The target was an ABM domain-containing protein from Actinomycetota.

Target sequence, possibly a single domain of the protein: MSKVYLFVAIDVKPGKREAFLEKIKVHGAHIRTEAGCESLEIFNDSQNENQVCVWEVWTNRALWDSHMTNAASAAWQKIAVEYVNGEKITVMNSI

Starting antibody Fv, with each chain numbered sequentially: VH: EVQLVQSGAEVKKPGSSVKVSCKASGGTFNRYIISWVRQAPGQGLEWMGAIFMVTGSANYAQKFQGRVTITADESTSTAYMELSSLRSEDTAVYYCARIGYFPFYPEYWGQGTLVTVSS VL: NFMLTQPHSVSESPGKTVTISCTRSSGNIGDDGVQWYQQRPGSAPTTVIYENDELLSGVPDRFSGSIDSSSNSASLTISGLKTEDEADYYCQSSDGDDKIQVFGGGTKLTVL

Here is the predicted structure of the unmutated complex.
């Protein structure tokens, strides 16, 4: 089974990026404990003040899919709605 | 702005299958769900299942488990619903709806696809 | 699984207020968010209320949603009723992990 490599661009509501970073750092720490999360790194976009980026590596598609639909992700969605307009997830291949 | 465009009306015989498409266009975000809901003539809305577009993970209402298959082509932003072993009671308008990432509710609905099952 | 029960029909005169109920059979109403949809004849549904009481952008503020924990029900309230409000209205909610969606049976609103 192939690893899953993700680049996630999160579009944050105007003026909310710093508060959002405090929330997503806690959420990210939890995700790193989930089965199959091999790496998760959170970044500010240095040019776009309304964008936070996440780099993720998952052991396989099934474990990433389980993460995306688990109770912690549902709870996160209810928190994040105050801060986020949406996400674009790019699934990438390793070279 | 997001629009959902569904495939055209179909007439099917009992025992056959139908596959309805739902193409999402407009907008930049790809973390969303396409939900499928049907409505028989004179009846209410009935949820059939949904798919997370970016993962291709689908789930189904128990009533339709084993007869419905929901798939996605992320590269074209198109979801598909296939219903097999059609019966006359499957005659309905089939809707797709996009459930946004934040908040988690249907924001946009497709125009509907009439599927008629008759001998 | 749970059921959402709505009255089959309600009617009221223009300018008045109508309330459409949505009662949940098991689990707490509102914990998983209640949505309300409007459907005019021959048209696809449109979202009016999401997350119990939030108006979708562009929906007149004479529409409101509420939760009553004691009766385990949600309500859609339309004040200043207009003839254009004549439609079918559906409530909807999901289970705690958002995997199963359940619709109410629908309520036909007639504006006399």
């Amino acid at each position: 089974m192939s690893k899953v490599y993700l680049f996630v661009a999160i579009d944050v509501k105007p003026g909310k990026r710093e508060a959002f970073l405090e929330k997503i750092k806690v959420h990210g720490a939890h995700i790193r404990t989930e089965a199959g999360c091999e790496s998760l790194e959170i970044f500010n976009d240095s040019q776009n003040e309304n964008q936070v980026c996440v780099w993720e590596v998952w052991t396989n598609r099934a474990l990433w899919d389980s993460h995306m639909t688990n109770a912690a992700s549902a709870a996160w969605q209810k928190i994040a709605v105050e801060y986020v307009n949406g996400e674009k997830i790019t699934v990438m291949n390793s070279i | 702005e997001v629009q959902l465009v569904q495939s055209g009306a179909e007439v099917k015989k009992p025992g056959s299958s139908v596959k309805v498409s739902c193409k999402a266009s407009g907008g930049t975000f790809n973390r969303y769900i396409i939900s499928w809901v049907r409505q028989a003539p004179g009846q209410g809305l009935e949820w059939m299942g949904a798919i997370f577009m970016v993962t291709g993970s689908a789930n189904y209402a128990q009533k339709f488990q084993g007869r419905v298959t929901i798939t996605a082509d992320e590269s074209t932003s198109t979801a598909y619903m296939e219903l097999s072993s059609l019966r006359s009671e499957d005659t309905a308008v089939y809707y797709c709806a996009r459930i946004g990432y934040f908040p988690f509710y249907p924001e946009y609905w497709g125009q509907g696809t009439l599927v008629t099952v008759s001998s | 699984n749970f059921m959402l029960t709505q009255p089959h029909s309600v009617s009221e005169s223009p300018g008045k207020t109508v309330t459409i109920s949505c009662t949940r059979s098991s689990g707490n109403i509102g914990d998983d968010g209640v949505q309300w949809y409007q459907q005019r004849p021959g048209s696809a549904p449109t979202t009016v209320i999401y997350e119990n009481d939030e108006l979708l952008s562009g929906v007149p503020d004479r529409f409101s949603g509420s939760i009553d924990s004691s009766s385990n029900s949600a309500s859609l309230t339309i004040s200043g009723l207009k003839t254009e409000d004549e439609a079918d209205y559906y409530c909807q909610s999901s289970d705690g992990d958002d995997k199963i969606q359940v619709f109410g049976g629908g309520t036909k609103l007639t504006v006399l």

All structures and binding effects here were predicted, not measured, and may be mistaken.

The first variant combined VH N30Q, F52S and F104Y with VL K99E, and was far inferior to the starting design by the score. VH Asn30 had hydrogen-bonded to the backbone of target Glu87 and Ile89, while VH Phe52 rested on target Met68 and VH Phe104 on target Gln77. VL Lys99 had only grazed target Thr69. The variant could not be placed reliably, so neither its new contacts nor the edit responsible could be identified.

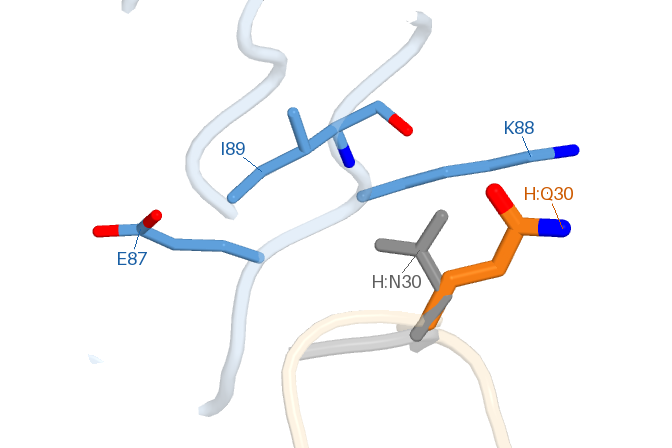
VH N30Q is laid onto the earlier pose beside target Glu87, Lys88 and Ile89, with the old side chain gray, the new one orange and target residues blue. Dashes in these pictures mark polar contacts in a single prediction; the description keeps to bonds found in a majority of the models.

With VH T28I, F102L, F104I and Y105I, the modelled interaction got much weaker. In CDR-H3, VH Phe102 had lain against target Gln77 and Val84, and VH Phe104 against the same glutamine. VH Thr28 and Tyr105 had made little or no contact. No dependable pose emerged. Exchanging three aromatic rings for smaller aliphatic groups may have removed packing surface or reshaped the loop.

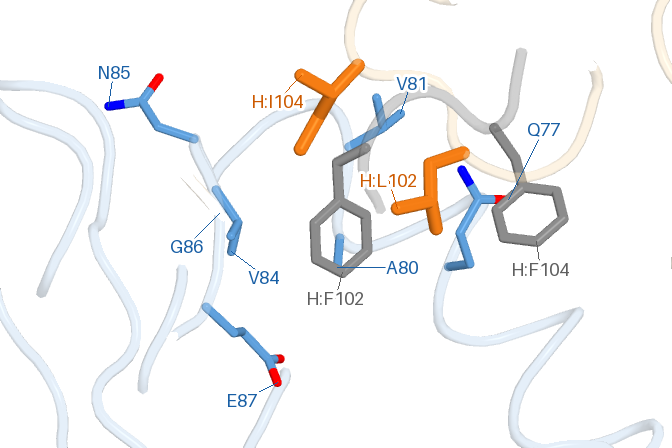
VH F102L and F104I are overlaid on the earlier pose, near target Gln77, Ala80, Val81 and Val84.

The pair VH N30L and R31M was expected to give a much weaker binder. VH Arg31 had formed a salt bridge with target Glu87 and leaned on target Met68 and Ile89, next to the strand contacts of VH Asn30. Methionine cannot form that bridge, and leucine has no polar side-chain group. Either loss could have mattered, but the binding geometry was left uncertain.

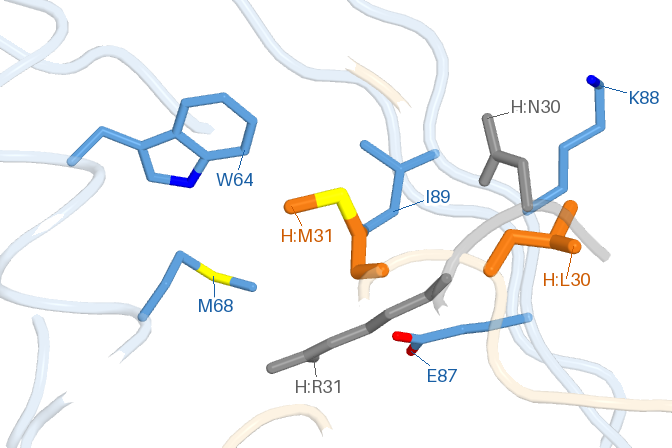
VH R31M and N30L are shown with target Trp64, Met68, Glu87, Lys88 and Ile89.

VH R31K with VL D31L came out about level by the score, and the starting Fv remained the working design. VH Lys31 kept the salt bridge to target Glu87 and added a backbone hydrogen bond to it, while giving up target Met68. VL position 31 only brushed target Lys78 before and after. Another long, positive side chain could apparently stand in for the arginine.

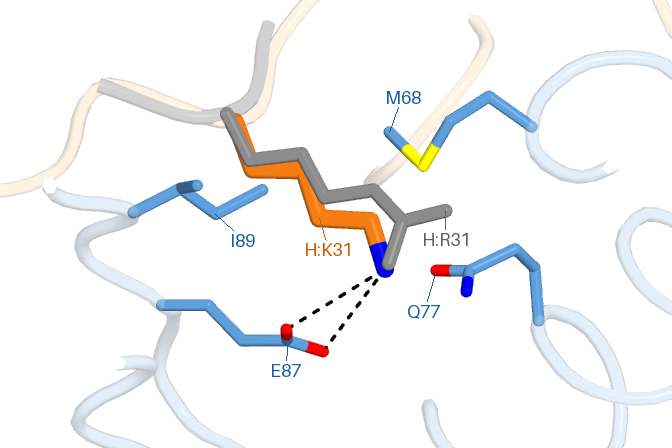
VH R31K appears among target Met68, Gln77, Glu87 and Ile89.

After VH F29L and F104R, the modelled interaction became far weaker. The ring of VH Phe29 had covered target Asp11, Asn85, Gly86 and Glu87. A flat ring can lie close against the backbone exposed at a glycine, which branched leucine may do less well. However, the VH Phe104 ring on target Gln77 was replaced too, and there was no trustworthy pose to help separate the effects.

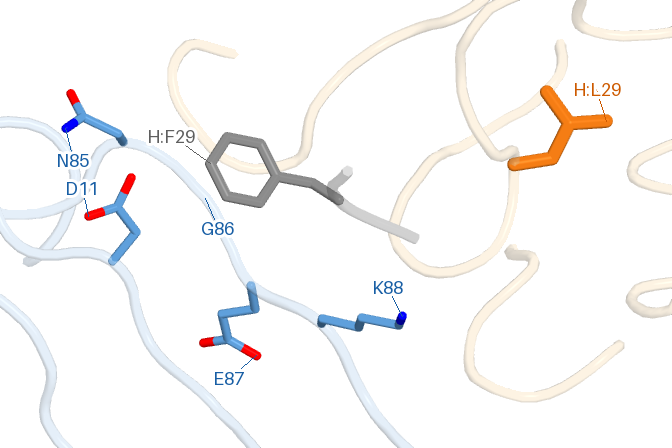
VH F29L is superposed on the earlier pose, with target Asp11 and Asn85 through Lys88.

The single edit VL G96S was superior by the score and entered the working design. Neither glycine nor serine at this CDR-L3 position held a lasting contact with the target. The gain appeared at VH Tyr101, which now settled against target Ala80, Val81 and Val84. Serine restricts the backbone more than glycine and may have influenced CDR-H3 indirectly, helping the tyrosine cover this hydrophobic patch.

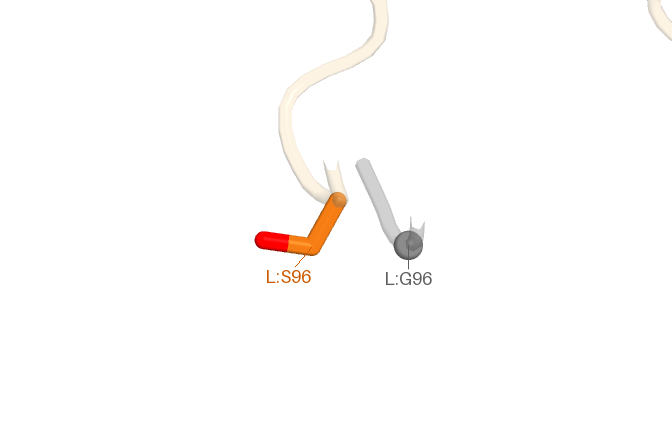
VL G96S is shown with no target residue near enough to draw.

Adding VL G33F and E54K made for a weaker expected binder. Neither position had engaged the target steadily; now VL Lys54 formed a salt bridge with target Glu82, and VL Phe33 skimmed target Lys78. The pose shifted, and VH Tyr101 left target Ala80, Val81 and Val84, with VH Phe102 taking over part of that patch. The new charge pair seemingly did not repay the rearrangement.

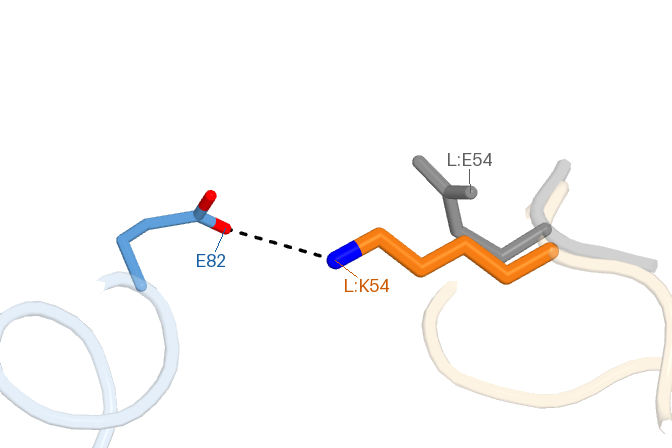
VL E54K is shown with target Glu82, the old binder laid onto the new pose.

A variant carrying VH F29A, N30V, Y101F and F102Y was far inferior by the score. It stripped the VH Phe29 ring and VH Asn30 amide from the target strand around Glu87. It also removed the hydroxyl of VH Tyr101, a residue that had hydrogen-bonded to that glutamate, and added one to VH Phe102 beside target Gln77 and Lys78. Its placement was uncertain, but loss of the strand contacts was a plausible cause.

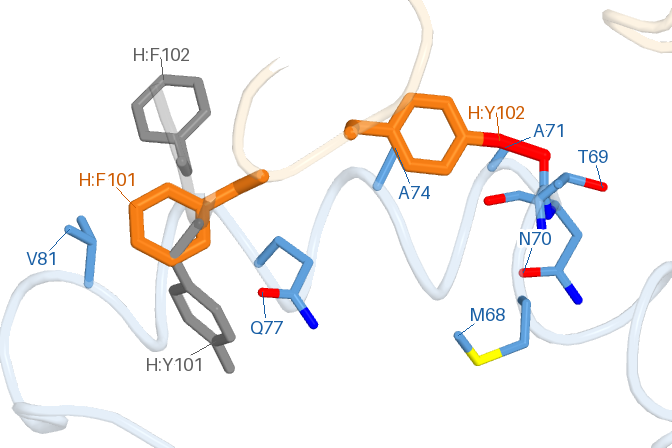
VH Y101F and F102Y are drawn with target residues including Met68, Ala74, Gln77 and Val81.

VH N30L together with T55S greatly weakened the modelled interaction. VH Thr55 had sat on a target helix, hydrogen-bonding to Arg61 and Asp65 and touching Trp64 and Met68. Serine retains the hydroxyl but lacks the methyl group. As in each earlier variant that replaced VH Asn30, no reliable pose was found, which suggested a need for asparagine there without isolating it.

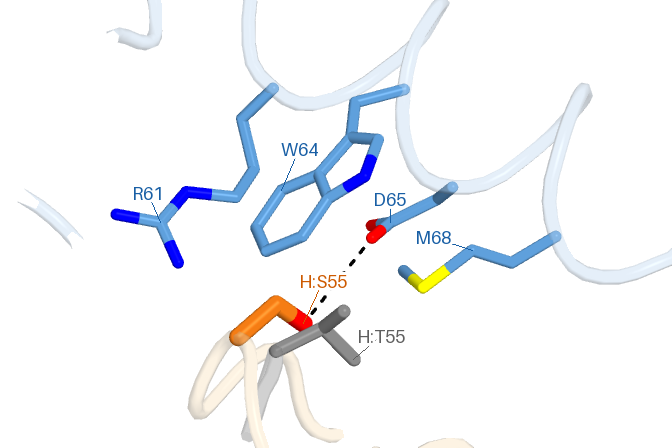
VH T55S is seen beside target Arg61, Trp64, Asp65 and Met68.

With VH P103V and VL G33F, the Fv was expected to be a far weaker binder. Neither site had a persistent target contact before or after. Elsewhere, packing was lost between VH Phe29 and target Asp11, VH Arg31 and target Glu87, and VH Tyr101 and target Ala80, which VH Phe102 picked up. These modest changes did not readily explain so large a drop.

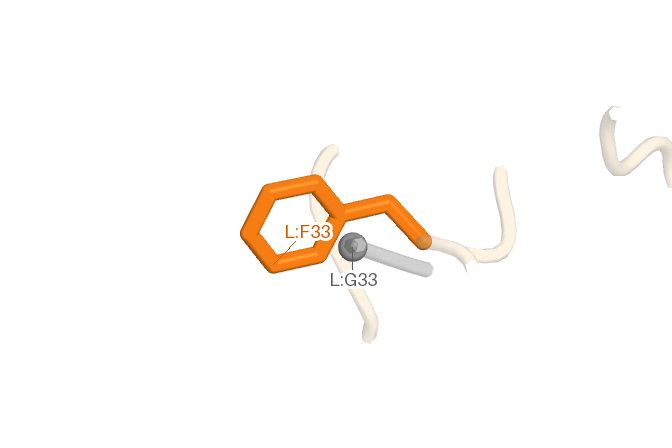
VL G33F is pictured without target residues, none being close enough.

The set VH R31Y, F52I, Y101G and F102G proved much inferior by the score. VH Arg31 had paired with target Glu87, and VH Phe52 had touched target Met68 and Thr69. The two CDR-H3 rings had together covered target Gln77, Lys78, Ala80, Val81 and Val84. No binding mode could be assigned with confidence. Consecutive glycines would remove that cover and probably loosen the loop, on top of the lost salt bridge.

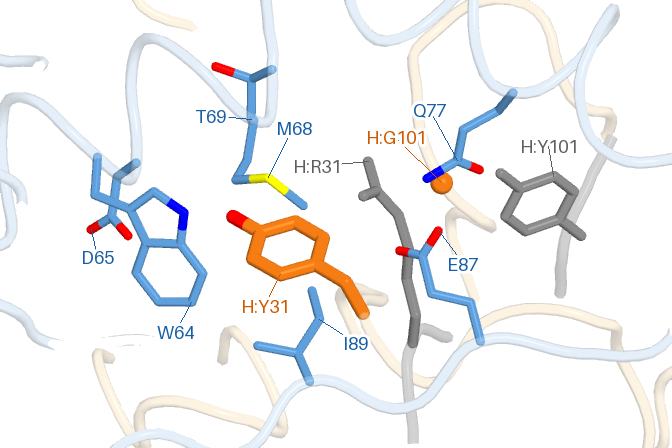
VH R31Y and Y101G are shown with target residues including Met68, Gln77, Glu87 and Ile89.

On its own, VH P103V made the modelled interaction much weaker. The proline had made no regular contact, and valine only just reached target Gln77 and Val81. Yet the pose moved, and VH Tyr101 came off target Ala80, Val81 and Val84. In this version of CDR-H3, the rigid proline probably held the neighbouring rings in position.

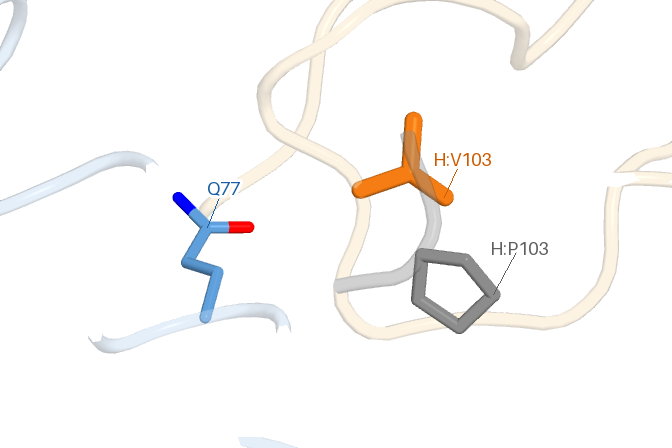
VH P103V is shown near target Gln77, with the old binder laid onto the new pose.

Combining VH T55S and F102Y gave a variant inferior by the score. VH Ser55 preserved the hydrogen bonds to target Arg61 and Asp65 but lost packing against target Asp65 and Met68, consistent with the missing methyl. VH Tyr102 traded target Lys78 for Ala80 and hydrogen-bonded to target Glu87. VH Thr28 gained bonds to the target strand, while VH Arg31 lost packing on target Met68 and Glu87. The extra hydrogen bonds apparently did not offset the losses.

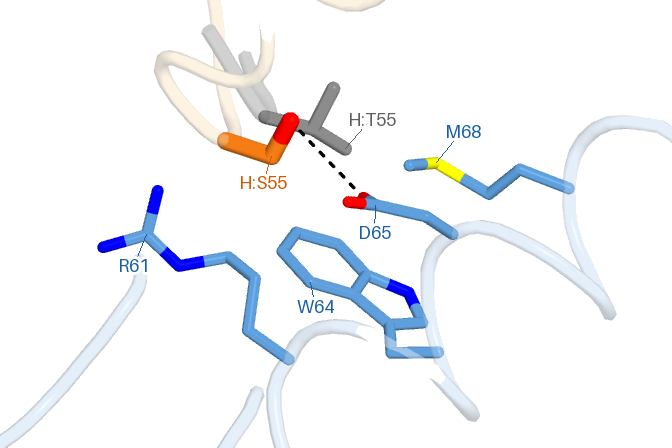
VH T55S is drawn against target Arg61, Trp64, Asp65 and Met68.

VH V54I and VL S94Y yielded a stronger expected binder, and both were carried forward. VH Ile54 kept valine's contacts with target Trp64 and Ile89, reached target Val91 and made a backbone hydrogen bond to target Arg61. VL Tyr94, like the serine before it, had no stable contact. VH Thr28 bonded to the backbone of target Asn85 and Glu87, and VH Phe29 exchanged target Asp11 for Val84, though VH Tyr101 lost its bond to target Glu87. Fuller hydrophobic packing by isoleucine was a plausible contribution, but neither edit was tested alone.

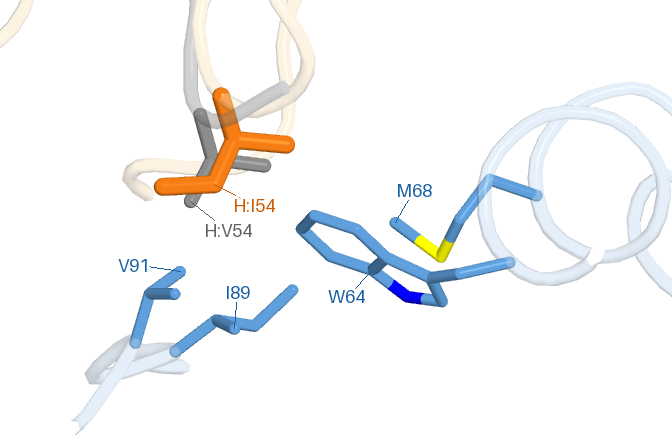
VH V54I appears with target Trp64, Met68, Ile89 and Val91.

With VH I33F, F52L, F102G and P103V, the modelled interaction got stronger, and all four joined the working design. VH Phe102 had pressed against target Gln77, Lys78 and Val81, whereas glycine hydrogen-bonded to that glutamine through its backbone. VH Leu52 touched target Met68 and Thr69 more lightly than phenylalanine had, VH Phe33 just reached target Thr69, and VH Val103 made no consistent contact.

Meanwhile, VH Arg31 gave up its salt bridge, instead hydrogen-bonding to target Ser73 and the backbone of target Met68 and lying along target Gln77. VH Ile54 lost target Trp64, and VH Tyr101 lost target Val84. The valine that had been so costly alone was perhaps accommodated by the flexible glycine beside it, although no single edit could be credited.

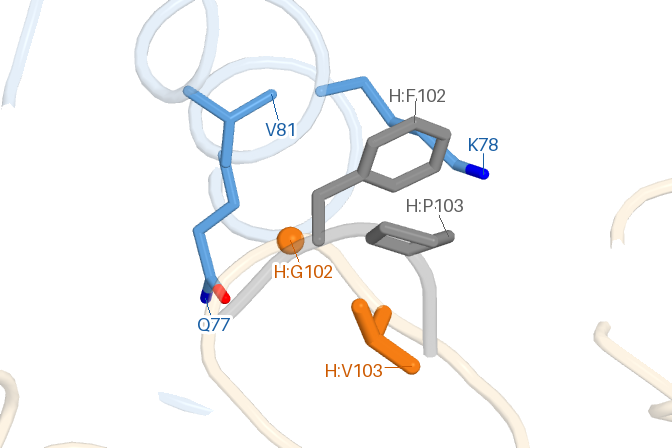
VH F102G and P103V are shown beside target Gln77, Lys78 and Val81.

VH F29H, N30R and L52Y, made with VL K99Q, were expected to produce a much weaker binder. VH Phe29 and Asn30 had spanned target Val84 through Ile89, VH Leu52 had made only glancing contacts, and VL Lys99 had hydrogen-bonded to the backbone of target Thr69. The variant found no convincing pose. A more polar ring and a long, charged side chain may have fitted the target strand poorly.

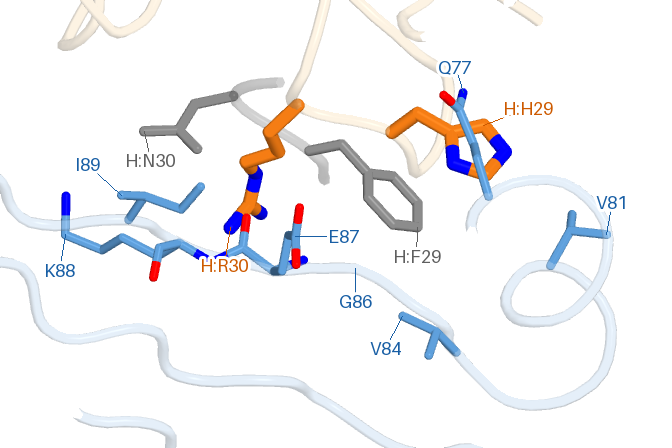
VH N30R and F29H are drawn with target residues including Val84, Gly86, Glu87, Lys88 and Ile89.

The variant with VH G102L and F104P plus VL N28S and Q101A was inferior by the score. VH Leu102 reached target Ala80, Val81 and Val84 but lacked glycine's hydrogen bond to target Gln77. VH Phe104 had rested on target Ala74 and Lys78, whereas proline merely grazed target Gln77. Both VL sites remained without steady contacts. VH Arg31 and Thr55 also lost bonds to target Ser73 and Arg61, respectively, so the new packing probably cost more than it returned.

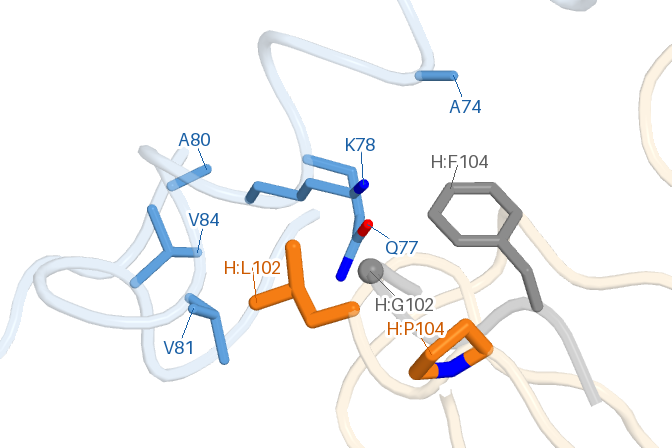
VH G102L and F104P appear with target Ala74, Gln77, Lys78, Ala80, Val81 and Val84.

VH Y101G alone weakened the modelled interaction. Tyrosine had covered target Gln77, Ala80 and Val81, and glycine held none of them. VH Gly102 also lost its bond to target Gln77, and VH Phe104 its contact with target Ala74. Gains elsewhere, including VL Glu51 against target Lys78, did not compensate. The ring therefore seemed both to bury target surface and to organize its loop.

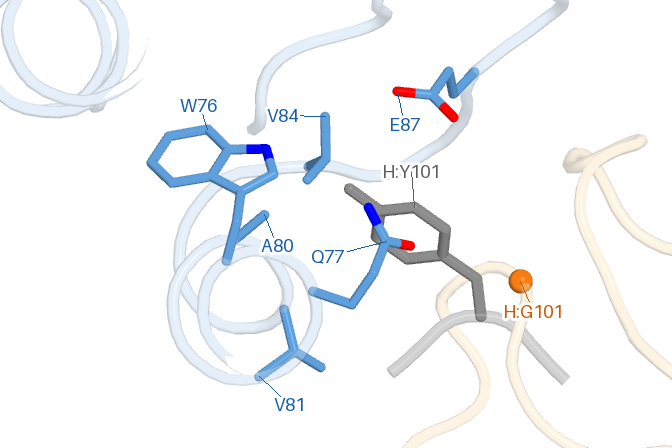
VH Y101G is shown with target Trp76, Gln77, Ala80, Val81, Val84 and Glu87.

The best design overall carried VH I33F, F52L, V54I, F102G and P103V with VL S94Y and G96S. It was far superior to the start by the score, and its interface was predicted with confidence.

Final sequence: VH: EVQLVQSGAEVKKPGSSVKVSCKASGGTFNRYFISWVRQAPGQGLEWMGAILMITGSANYAQKFQGRVTITADESTSTAYMELSSLRSEDTAVYYCARIGYGVFYPEYWGQGTLVTVSS VL: NFMLTQPHSVSESPGKTVTISCTRSSGNIGDDGVQWYQQRPGSAPTTVIYENDELLSGVPDRFSGSIDSSSNSASLTISGLKTEDEADYYCQSYDSDDKIQVFGGGTKLTVL

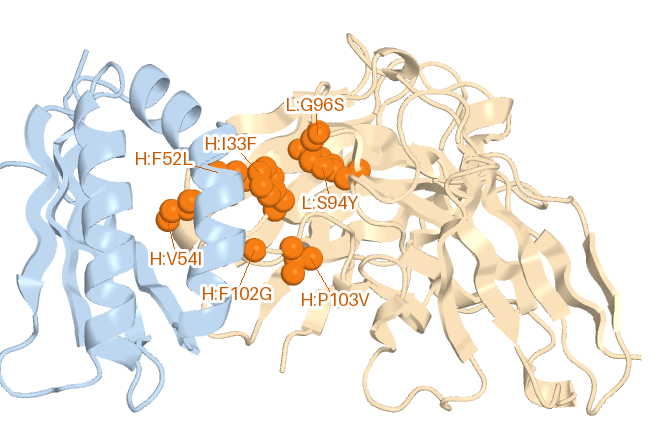
The whole final complex is shown with the target pale blue, the binder pale orange and side chains that differ from the start as orange spheres.

Along the target strand from Asn85 to Ile89, the predictions favored hydrogen bonds from VH Thr28 and Asn30 on either side of a flat VH Phe29 ring. Every variant replacing that phenylalanine or asparagine fared far worse, though always with other edits present. VH position 31 suited a long, positive side chain, even though the final arginine formed no salt bridge. In CDR-H2, the preferred design set hydrophobic VH Ile54 against target Ile89 and Val91, with VH Thr55 on the target helix at Arg61, Trp64 and Met68.

On the target helix from Ala74 to Val81, the predictions favored aromatic VH Tyr101 and Phe104, with VH Gly102 offering its backbone to target Gln77. VL Lys99 added a hydrogen bond to target Thr69, and VL Ser96 helped without a steady contact of its own. They argued against removing the VH Tyr101 ring, adding polar contacts at the expense of existing packing, and changing VH Pro103 to valine while leaving its surroundings as they were.